A cysteine, the only one in the target, lies on a helix at the centre of the binding site, with hydrophobic side chains to one side and a run of acidic residues to the other. The target is a predicted nucleotidyltransferase from Clostridiaceae, and the binder is a helical miniprotein of 93 residues. Nothing here is measured: all structures and effects on binding are computed.

Target sequence: MLNIENEIESLKKYFSRQPDILGVWIVGSYGTEYQREESDIDFAILYNKDINDLEEIKYACDITEILKIDNIDTINLRKAPITLQFKTINEGRTLYEADYIRVCDYIEYVINSYQHNKYYLDQFDKDYFGSF

Starting binder: PSLLEYYLTRAVLRVAPQKPQPKKERKFLRRARRKLYRILEAVKENNSESLTEAQVASIRDIIAELERRLGDEPQAREAISYLRKALAAAASN

Computed backbone of the complex, before any changes:
């Protein structure tokens, strides 16, 4: 079973040196009863700006080098659907926060955006399925 | 950038997981992309126009797996094309 707890402080130190990274969460099955040996460890990363694909790949590679494992996935929260962003802040394990207030502002944005998205989806369902 | 570096960069950008691909194929693509990125970085750091035997073998394995798993997908075919061009560029130096 994969276990990265001894490397957590090294990861936090690495992230603190990356000016583009605002926050990092562990999501998915890691640390839960549903974790399996072949399971990836999922890192949801909040960047403070748009970054290109090569930069995303660089961060993933650096994480694998620090952990000495290749069973990881990274998720760019700025590109993720709002439902995944909400699941991250609601269920994820916070690993790193560069700025407490900026992360709180992000959390508020996600909550408001998720409620807005849910409202329109509920209105669409009522309009569409209500005519059946 | 050298032709080797150019083709590797293009390949890295084309080896990307996409829905509705099965979870196993997306996992393969993520790992393949990281391997290719490490090769690209080594080429850039050494200002190299050639590949080591290990790097060539790794690229050939990735090509074979892309064809076997994803051969009908346009993006995978593009990735394979760029990887073959990278191998050719490396062989001519």
């Amino acid at each position: 079973m994969l276990n990265i707890e001894n490397e957590i402080e090294s990861l936090k130190k690495y992230f603190s040196r990356q000016p583009d990274i605002l926050g990092v969460w562990i999501v998915g099955s890691y640390g839960t009863e549903y974790q399996r040996e072949e399971s990836d460890i999922d890192f949801a990363i909040l960047y403070n700006k748009d970054i290109n694909d090569l930069e995303e790949i660089k961060y993933a590679c650096d994480i694998t080098e620090i952990l000495k494992i290749d069973n990881i996935d990274t998720i760019n929260l700025r590109k993720a659907p709002i439902t995944l962003q909400f699941k991250t802040i609601n269920e994820g394990r916070t690993l790193y926060e560069a700025d407490y207030i900026r992360v709180c502002d992000y959390i508020e944005y996600v909550i408001n955006s998720y409620q807005h998205n849910k409202y329109y989806l509920d209105q669409f369902d009522k309009d569409y399925f209500g005519s059946f | 950038p050298s032709l080797l570096e150019y083709y590797l960069t293009r390949a890295v950008l084309r080896v990307a997981p996409q829905k509705p691909q099965p979870k196993k194929e997306r996992k393969f693509l993520r790992r393949a992309r990281r391997k290719l990125y490490r090769i690209l970085e080594a080429v850039k750091e050494n200002n190299s126009e050639s590949l080591t035997e290990a790097q060539v073998a790794s690229i050939r394995d990735i090509i074979a797996e892309l064809e076997r798993r994803l051969g009908d997908e346009p993006q995978a075919r593009e990735a394979i094309s760029y990887l073959r061009k990278a191998l050719a560029a490396a062989a001519s130096n």

The binder's second helix supplies most of the initial interface. Its K27, R30, R31, R34 and R38 pair with target D40, D70 and D73, while R33 and Y37 lie against the helix bearing target C61. From the first helix, V12 and L13 cover target L54. Each variant is made from, and compared with, the best design so far, called the template.

## Variant 1: L13F and Y37W

With L13F and Y37W, predicted binding is greatly reduced. In the template, both positions touch target L54, and Y37 also rests on target I57, K58 and C61. The variant has no reliable pose. Larger aromatic groups may crowd this surface, though neither replacement is tested alone.

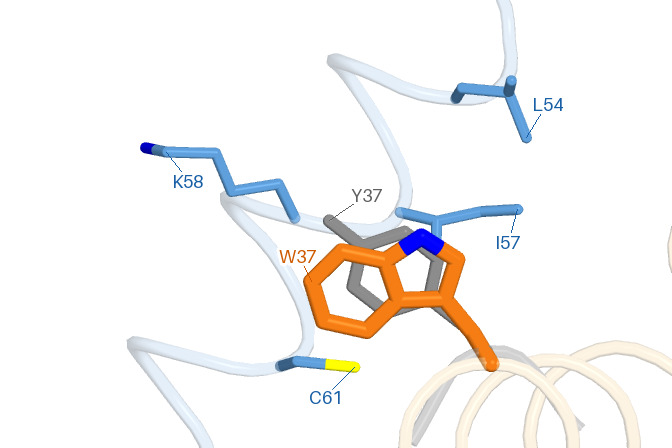
Y37W beside target L54, I57, K58 and C61, with the old side chain in gray, the new one in orange and target residues in blue. Only one of the repeated predictions is pictured each time, with dashes for its possible hydrogen bonds; the text counts only contacts that most of the models share.

## Variant 2: T9A

T9A scores far above the template and is carried forward. Threonine and alanine alike only graze target L54 from the first helix, but the binder shifts. V12 gains target I57, L13 gains target D53, and R26 takes over from K27 in pairing with target D40. K27 also loses its hydrogen bond to target E38, and R30 its packing against target D73. The smaller side chain plausibly lets the helix settle better on the hydrophobic patch.

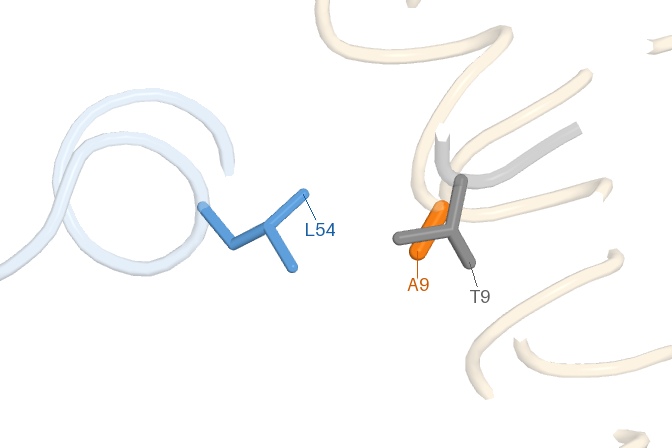
T9A beside target L54.

## Variant 3: K19H and K27R

K19H with K27R leaves predicted binding essentially unchanged, so neither is kept. Loop position 19 loses a marginal contact with target D73, while position 27 exchanges packing against target D70 for a hydrogen bond to target N71. These differences may be minor or may cancel.

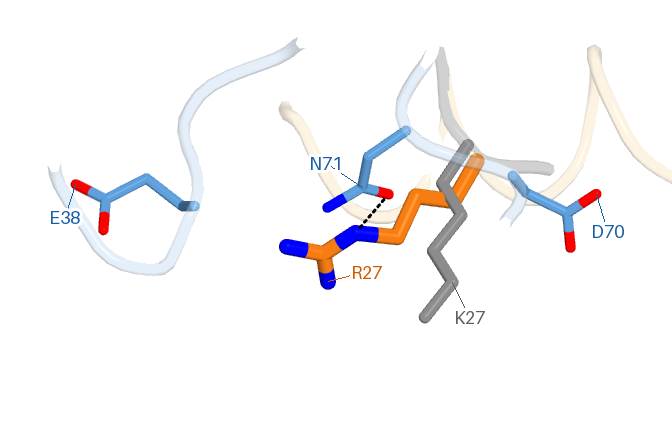
K27R with target E38, D70 and N71.

## Variant 4: R34K and R38K

Together, R34K and R38K are predicted to destabilize the complex severely. Template R34 lies across target C61, T64 and E65 and pairs with D70, while R38 forms salt bridges with target D62 and E65. The variant cannot be placed with confidence. Lysine keeps the charge but lacks arginine's reach and broad guanidinium group, suggesting that charge alone is insufficient at one or both positions.

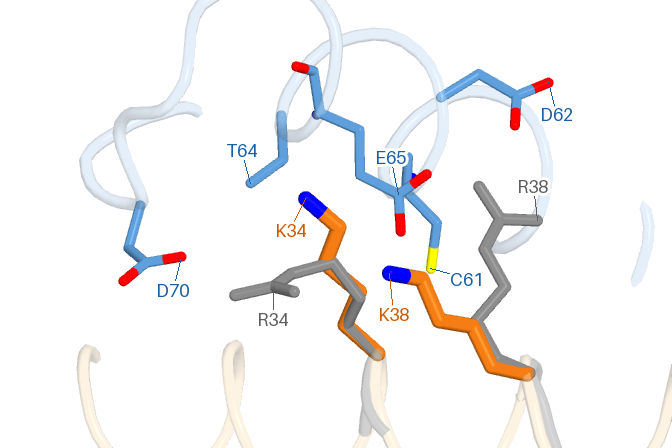
R34K and R38K laid onto the template's pose, with target C61, D62, T64, E65 and D70.

## Variant 5: V12L and S48E

For V12L with S48E, predicted affinity is much lower. V12 sits against target L54 and I57, whereas loop residue S48 has no lasting contact. No dependable pose emerges. Leucine may be too long for the space valine fills, although adding a negative charge against an acidic target could also contribute.

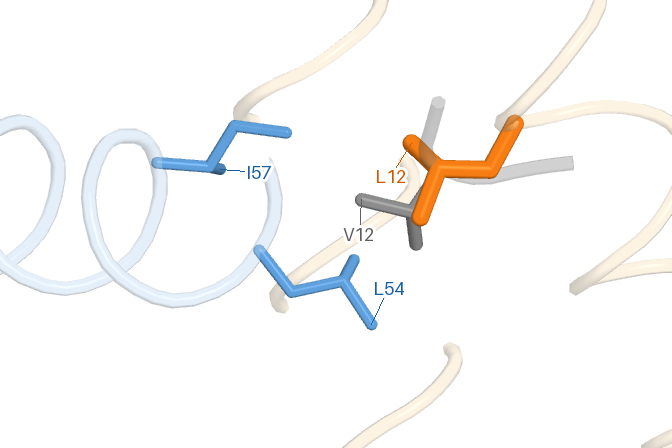
V12L beside target L54 and I57.

## Variant 6: K27L and K35A

K27L and K35A improve predicted binding, and both enter the template. Leucine rests against target D70 as lysine does, and position 35 stays out of contact. Nearby, binder R34 gains a salt bridge to target E65. Position 27 apparently needs no charge in this pose, and both new residues suit a helix, but their contributions cannot be separated.

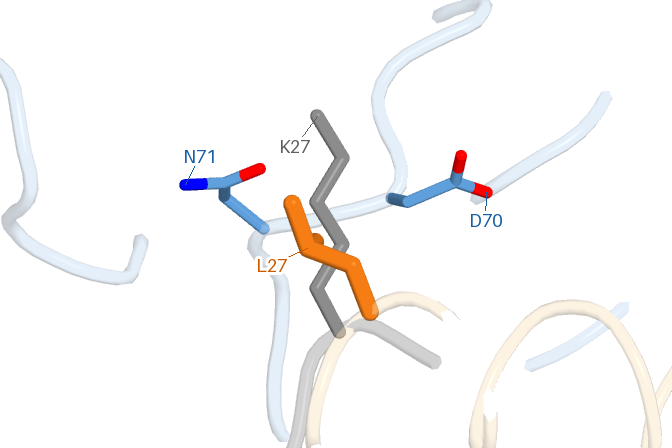
K27L with target D70 and N71.

## Variant 7: E49L and P74R

The variant carrying E49L and P74R scores far below the template and has no trustworthy pose. Neither E49, in a loop, nor P74, in the fourth helix, steadily touches the target, so contacts do not explain the loss. An effect on the binder's own fold is possible.

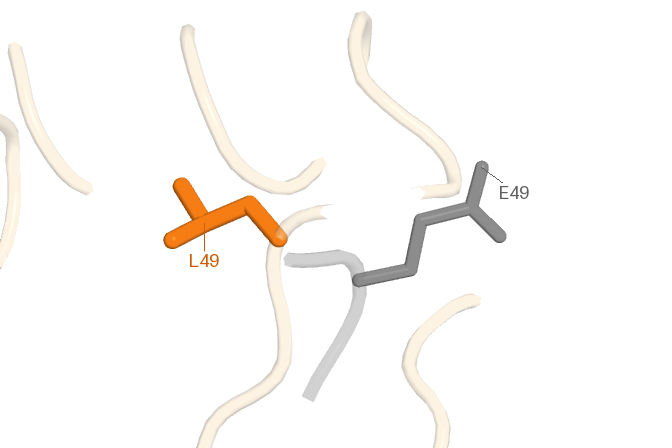
E49L laid onto the template's pose, with no target residue near enough to draw.

## Variant 8: R30H and R33F

Combining R30H with R33F sharply reduces predicted binding. Template R30 bridges target D40 and D73, and R33 leans on target I57; the variant's placement is uncertain. Histidine, shorter and mostly neutral, would struggle to hold both aspartates, and a rigid phenyl ring may fit poorly where a flexible arginine lies.

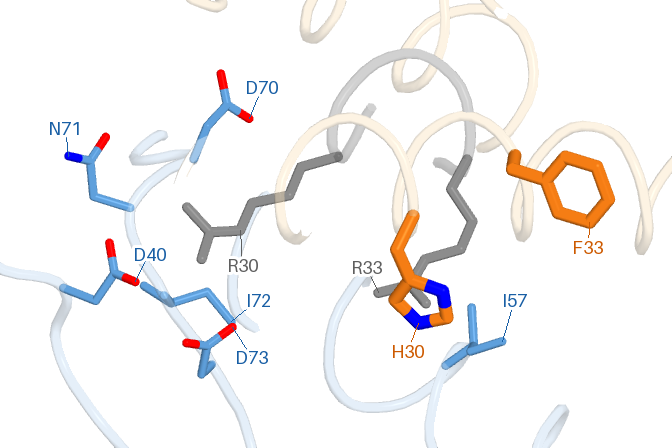
R30H and R33F laid onto the template's pose, with target D40, I57 and D70 to D73.

## Variant 9: V12R and L40E

V12R and L40E give a far lower predicted affinity, with no well-defined pose. In the template, both positions contact target L54, and V12 also meets target I57. The likely cost is burying charged groups against hydrophobic side chains that cannot compensate for lost water.

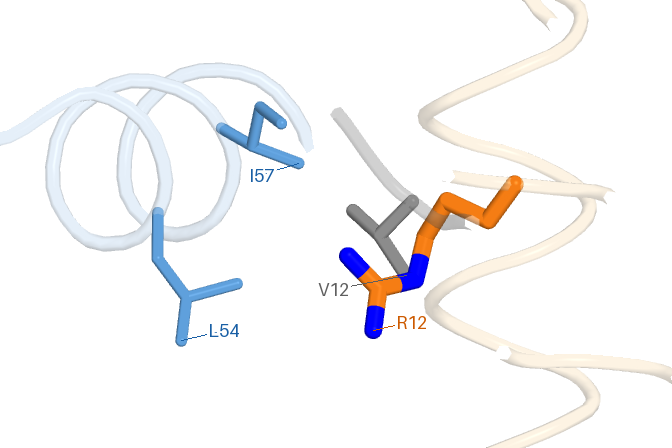
V12R beside target L54 and I57.

## Variant 10: R33Q

R33Q alone is predicted to destabilize the complex greatly. Glutamine still touches target I57, but binder V12 no longer does. Binder R34 trades its salt bridges with target E65 and D70 for backbone hydrogen bonds to D70 and I72 and packing against I72. The long arginine at 33 may therefore help keep neighbouring contacts aligned.

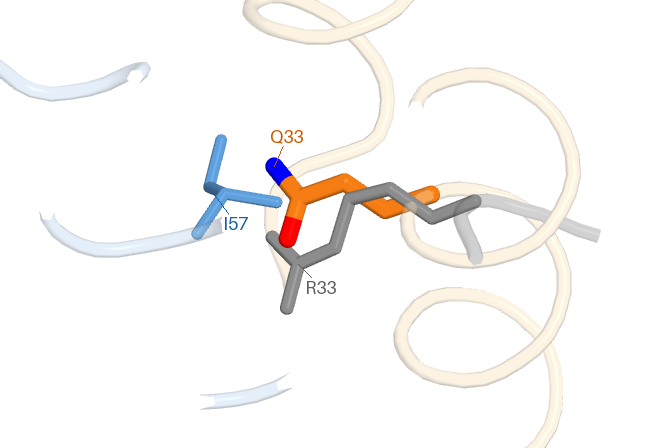
R33Q beside target I57.

## Variant 11: A16P and R30K

A16P with R30K scores far below the template. Loop position 16 remains out of contact, and K30 retains the salt bridges to target D40 and D73. However, binder R34 again swaps its salt bridges for backbone hydrogen bonds, and R38 loses target D62. These losses may outweigh a new contact between L27 and target N71.

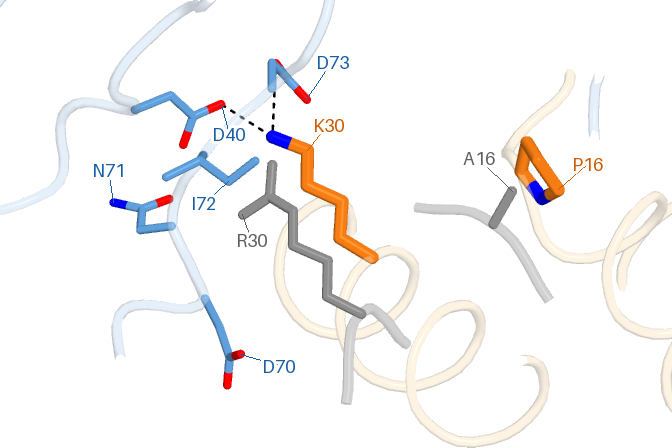
R30K and A16P with target D40 and D70 to D73.

## Variant 12: R30K and E65Q

Predicted affinity stays about level when R30K accompanies E65Q, and the template stands. Binder position 65, in the third helix, makes no stable contact either way. K30 holds target D40 and D73 and adds a hydrogen bond to the backbone of target I72, perhaps offsetting the lost salt bridge between binder R34 and target E65.

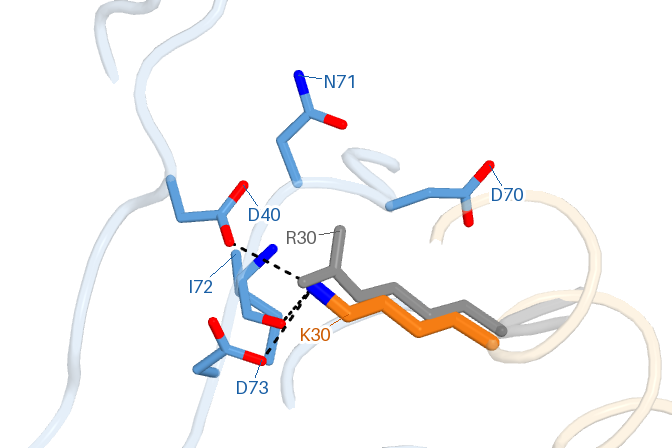
R30K with target D40, D70, N71, I72 and D73.

## Variant 13: Y7N and K44R

Y7N and K44R score on a par with the template and are not retained. Position 7 engages the target in neither form, R44 just brushes target L54, and binder L27 gains target N71. Such peripheral changes appear to matter little.

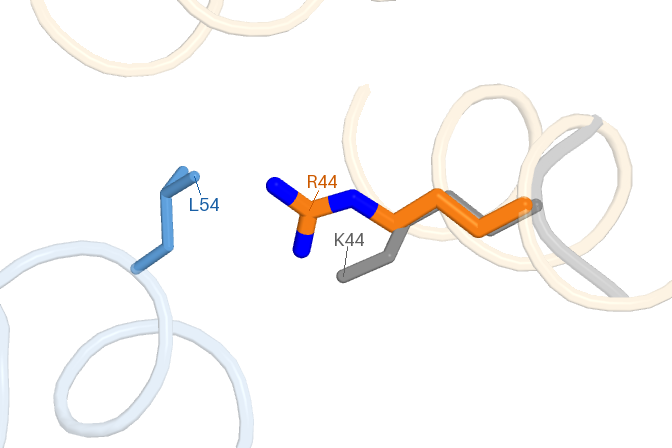
K44R near target L54.

## Variant 14: R31K and R34Y

With R31K and R34Y, predicted affinity is much lower. K31 still touches target D70 but forms no salt bridge. Y34 covers target A60, C61 and T64 and hydrogen bonds to the I72 backbone, yet cannot reproduce arginine's ion pairs with target E65 and D70. Binder R38 also loses target D62, and L27 loses target D70. New contacts made by R30 and R38 seem unable to repay the missing charge pairing.

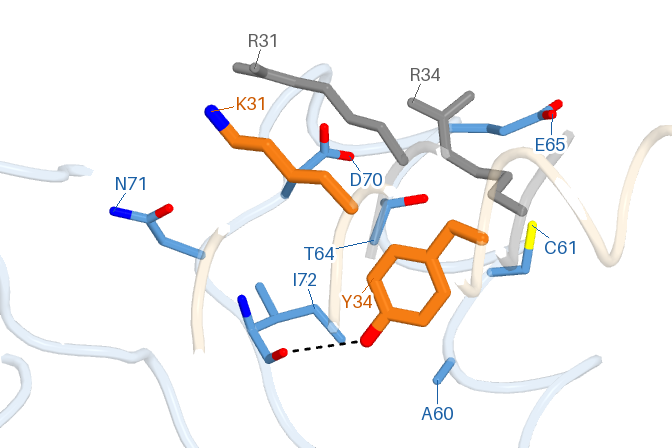
R34Y and R31K with target A60, C61, T64, E65 and D70 to I72.

## Variant 15: R30K

On its own, R30K greatly reduces predicted binding. The salt bridges to target D40 and D73 survive, but the pose shifts, separating binder L27 from target D70 and breaking the salt bridge from R34 to target E65. In this background, the shorter lysine may reach its partners at the expense of other contacts.

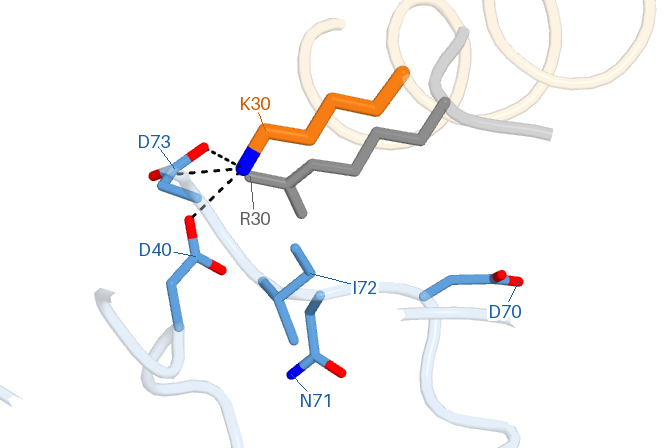
R30K beside target D40 and D70 to D73.

## Variant 16: P20R and R30K

P20R with R30K is predicted to stabilize the complex, and both replacements are kept. K30 pairs with target D40 and D73 and hydrogen bonds to the I72 backbone, while binder L27 gains target N71 and no contact is lost. Comparison with R30K alone shows that P20R makes the difference, although R20 has no persistent target contact. Removing proline may free the loop to seat the second helix better, or the extra charge may attract the acidic surface from a distance.

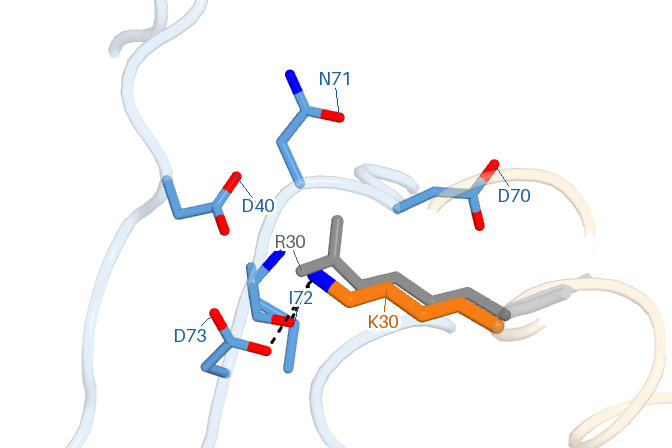
R30K among target D40, D70, N71, I72 and D73.

## The resulting design

Variant 16 is the best design overall. It carries T9A, P20R, K27L, R30K and K35A, scores far above the start, and has a confidently predicted interface.

Final binder: PSLLEYYLARAVLRVAPQKRQPKKERLFLKRARRALYRILEAVKENNSESLTEAQVASIRDIIAELERRLGDEPQAREAISYLRKALAAAASN

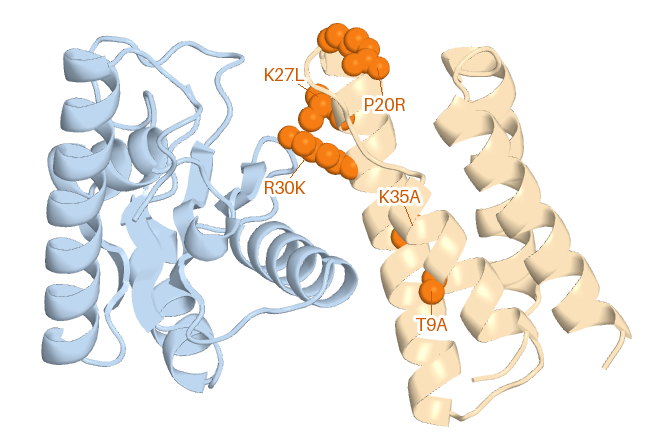
The final complex, with the target in pale blue, the binder in pale orange and side chains that differ from the start as orange spheres.

The predictions favor a binder that matches both halves of this site. Around target L54 and I57, they favor a snug, largely hydrophobic surface formed by V12, L13, Y37, L40 and the long side chain of R33, with a small alanine at position 9. Along the acidic half, they favor a basic helix: R26 for target D40, R31 for D70, R34 for E65 and D70, and R38 for D62 and E65. Binder position 27 can be nonpolar. Position 30 is best served by a positive side chain between target D40 and D73, but lysine there depends on context, matching or exceeding the arginine template only in variants where it also bonds to the target I72 backbone.

The predictions disfavor glutamine at 33 and variants that put extra bulk or charge on the hydrophobic patch or give up the arginines at 31, 34 and 38, though most of that evidence comes from paired replacements. Positions away from the interface also call for care, since changes there can move predicted binding in either direction.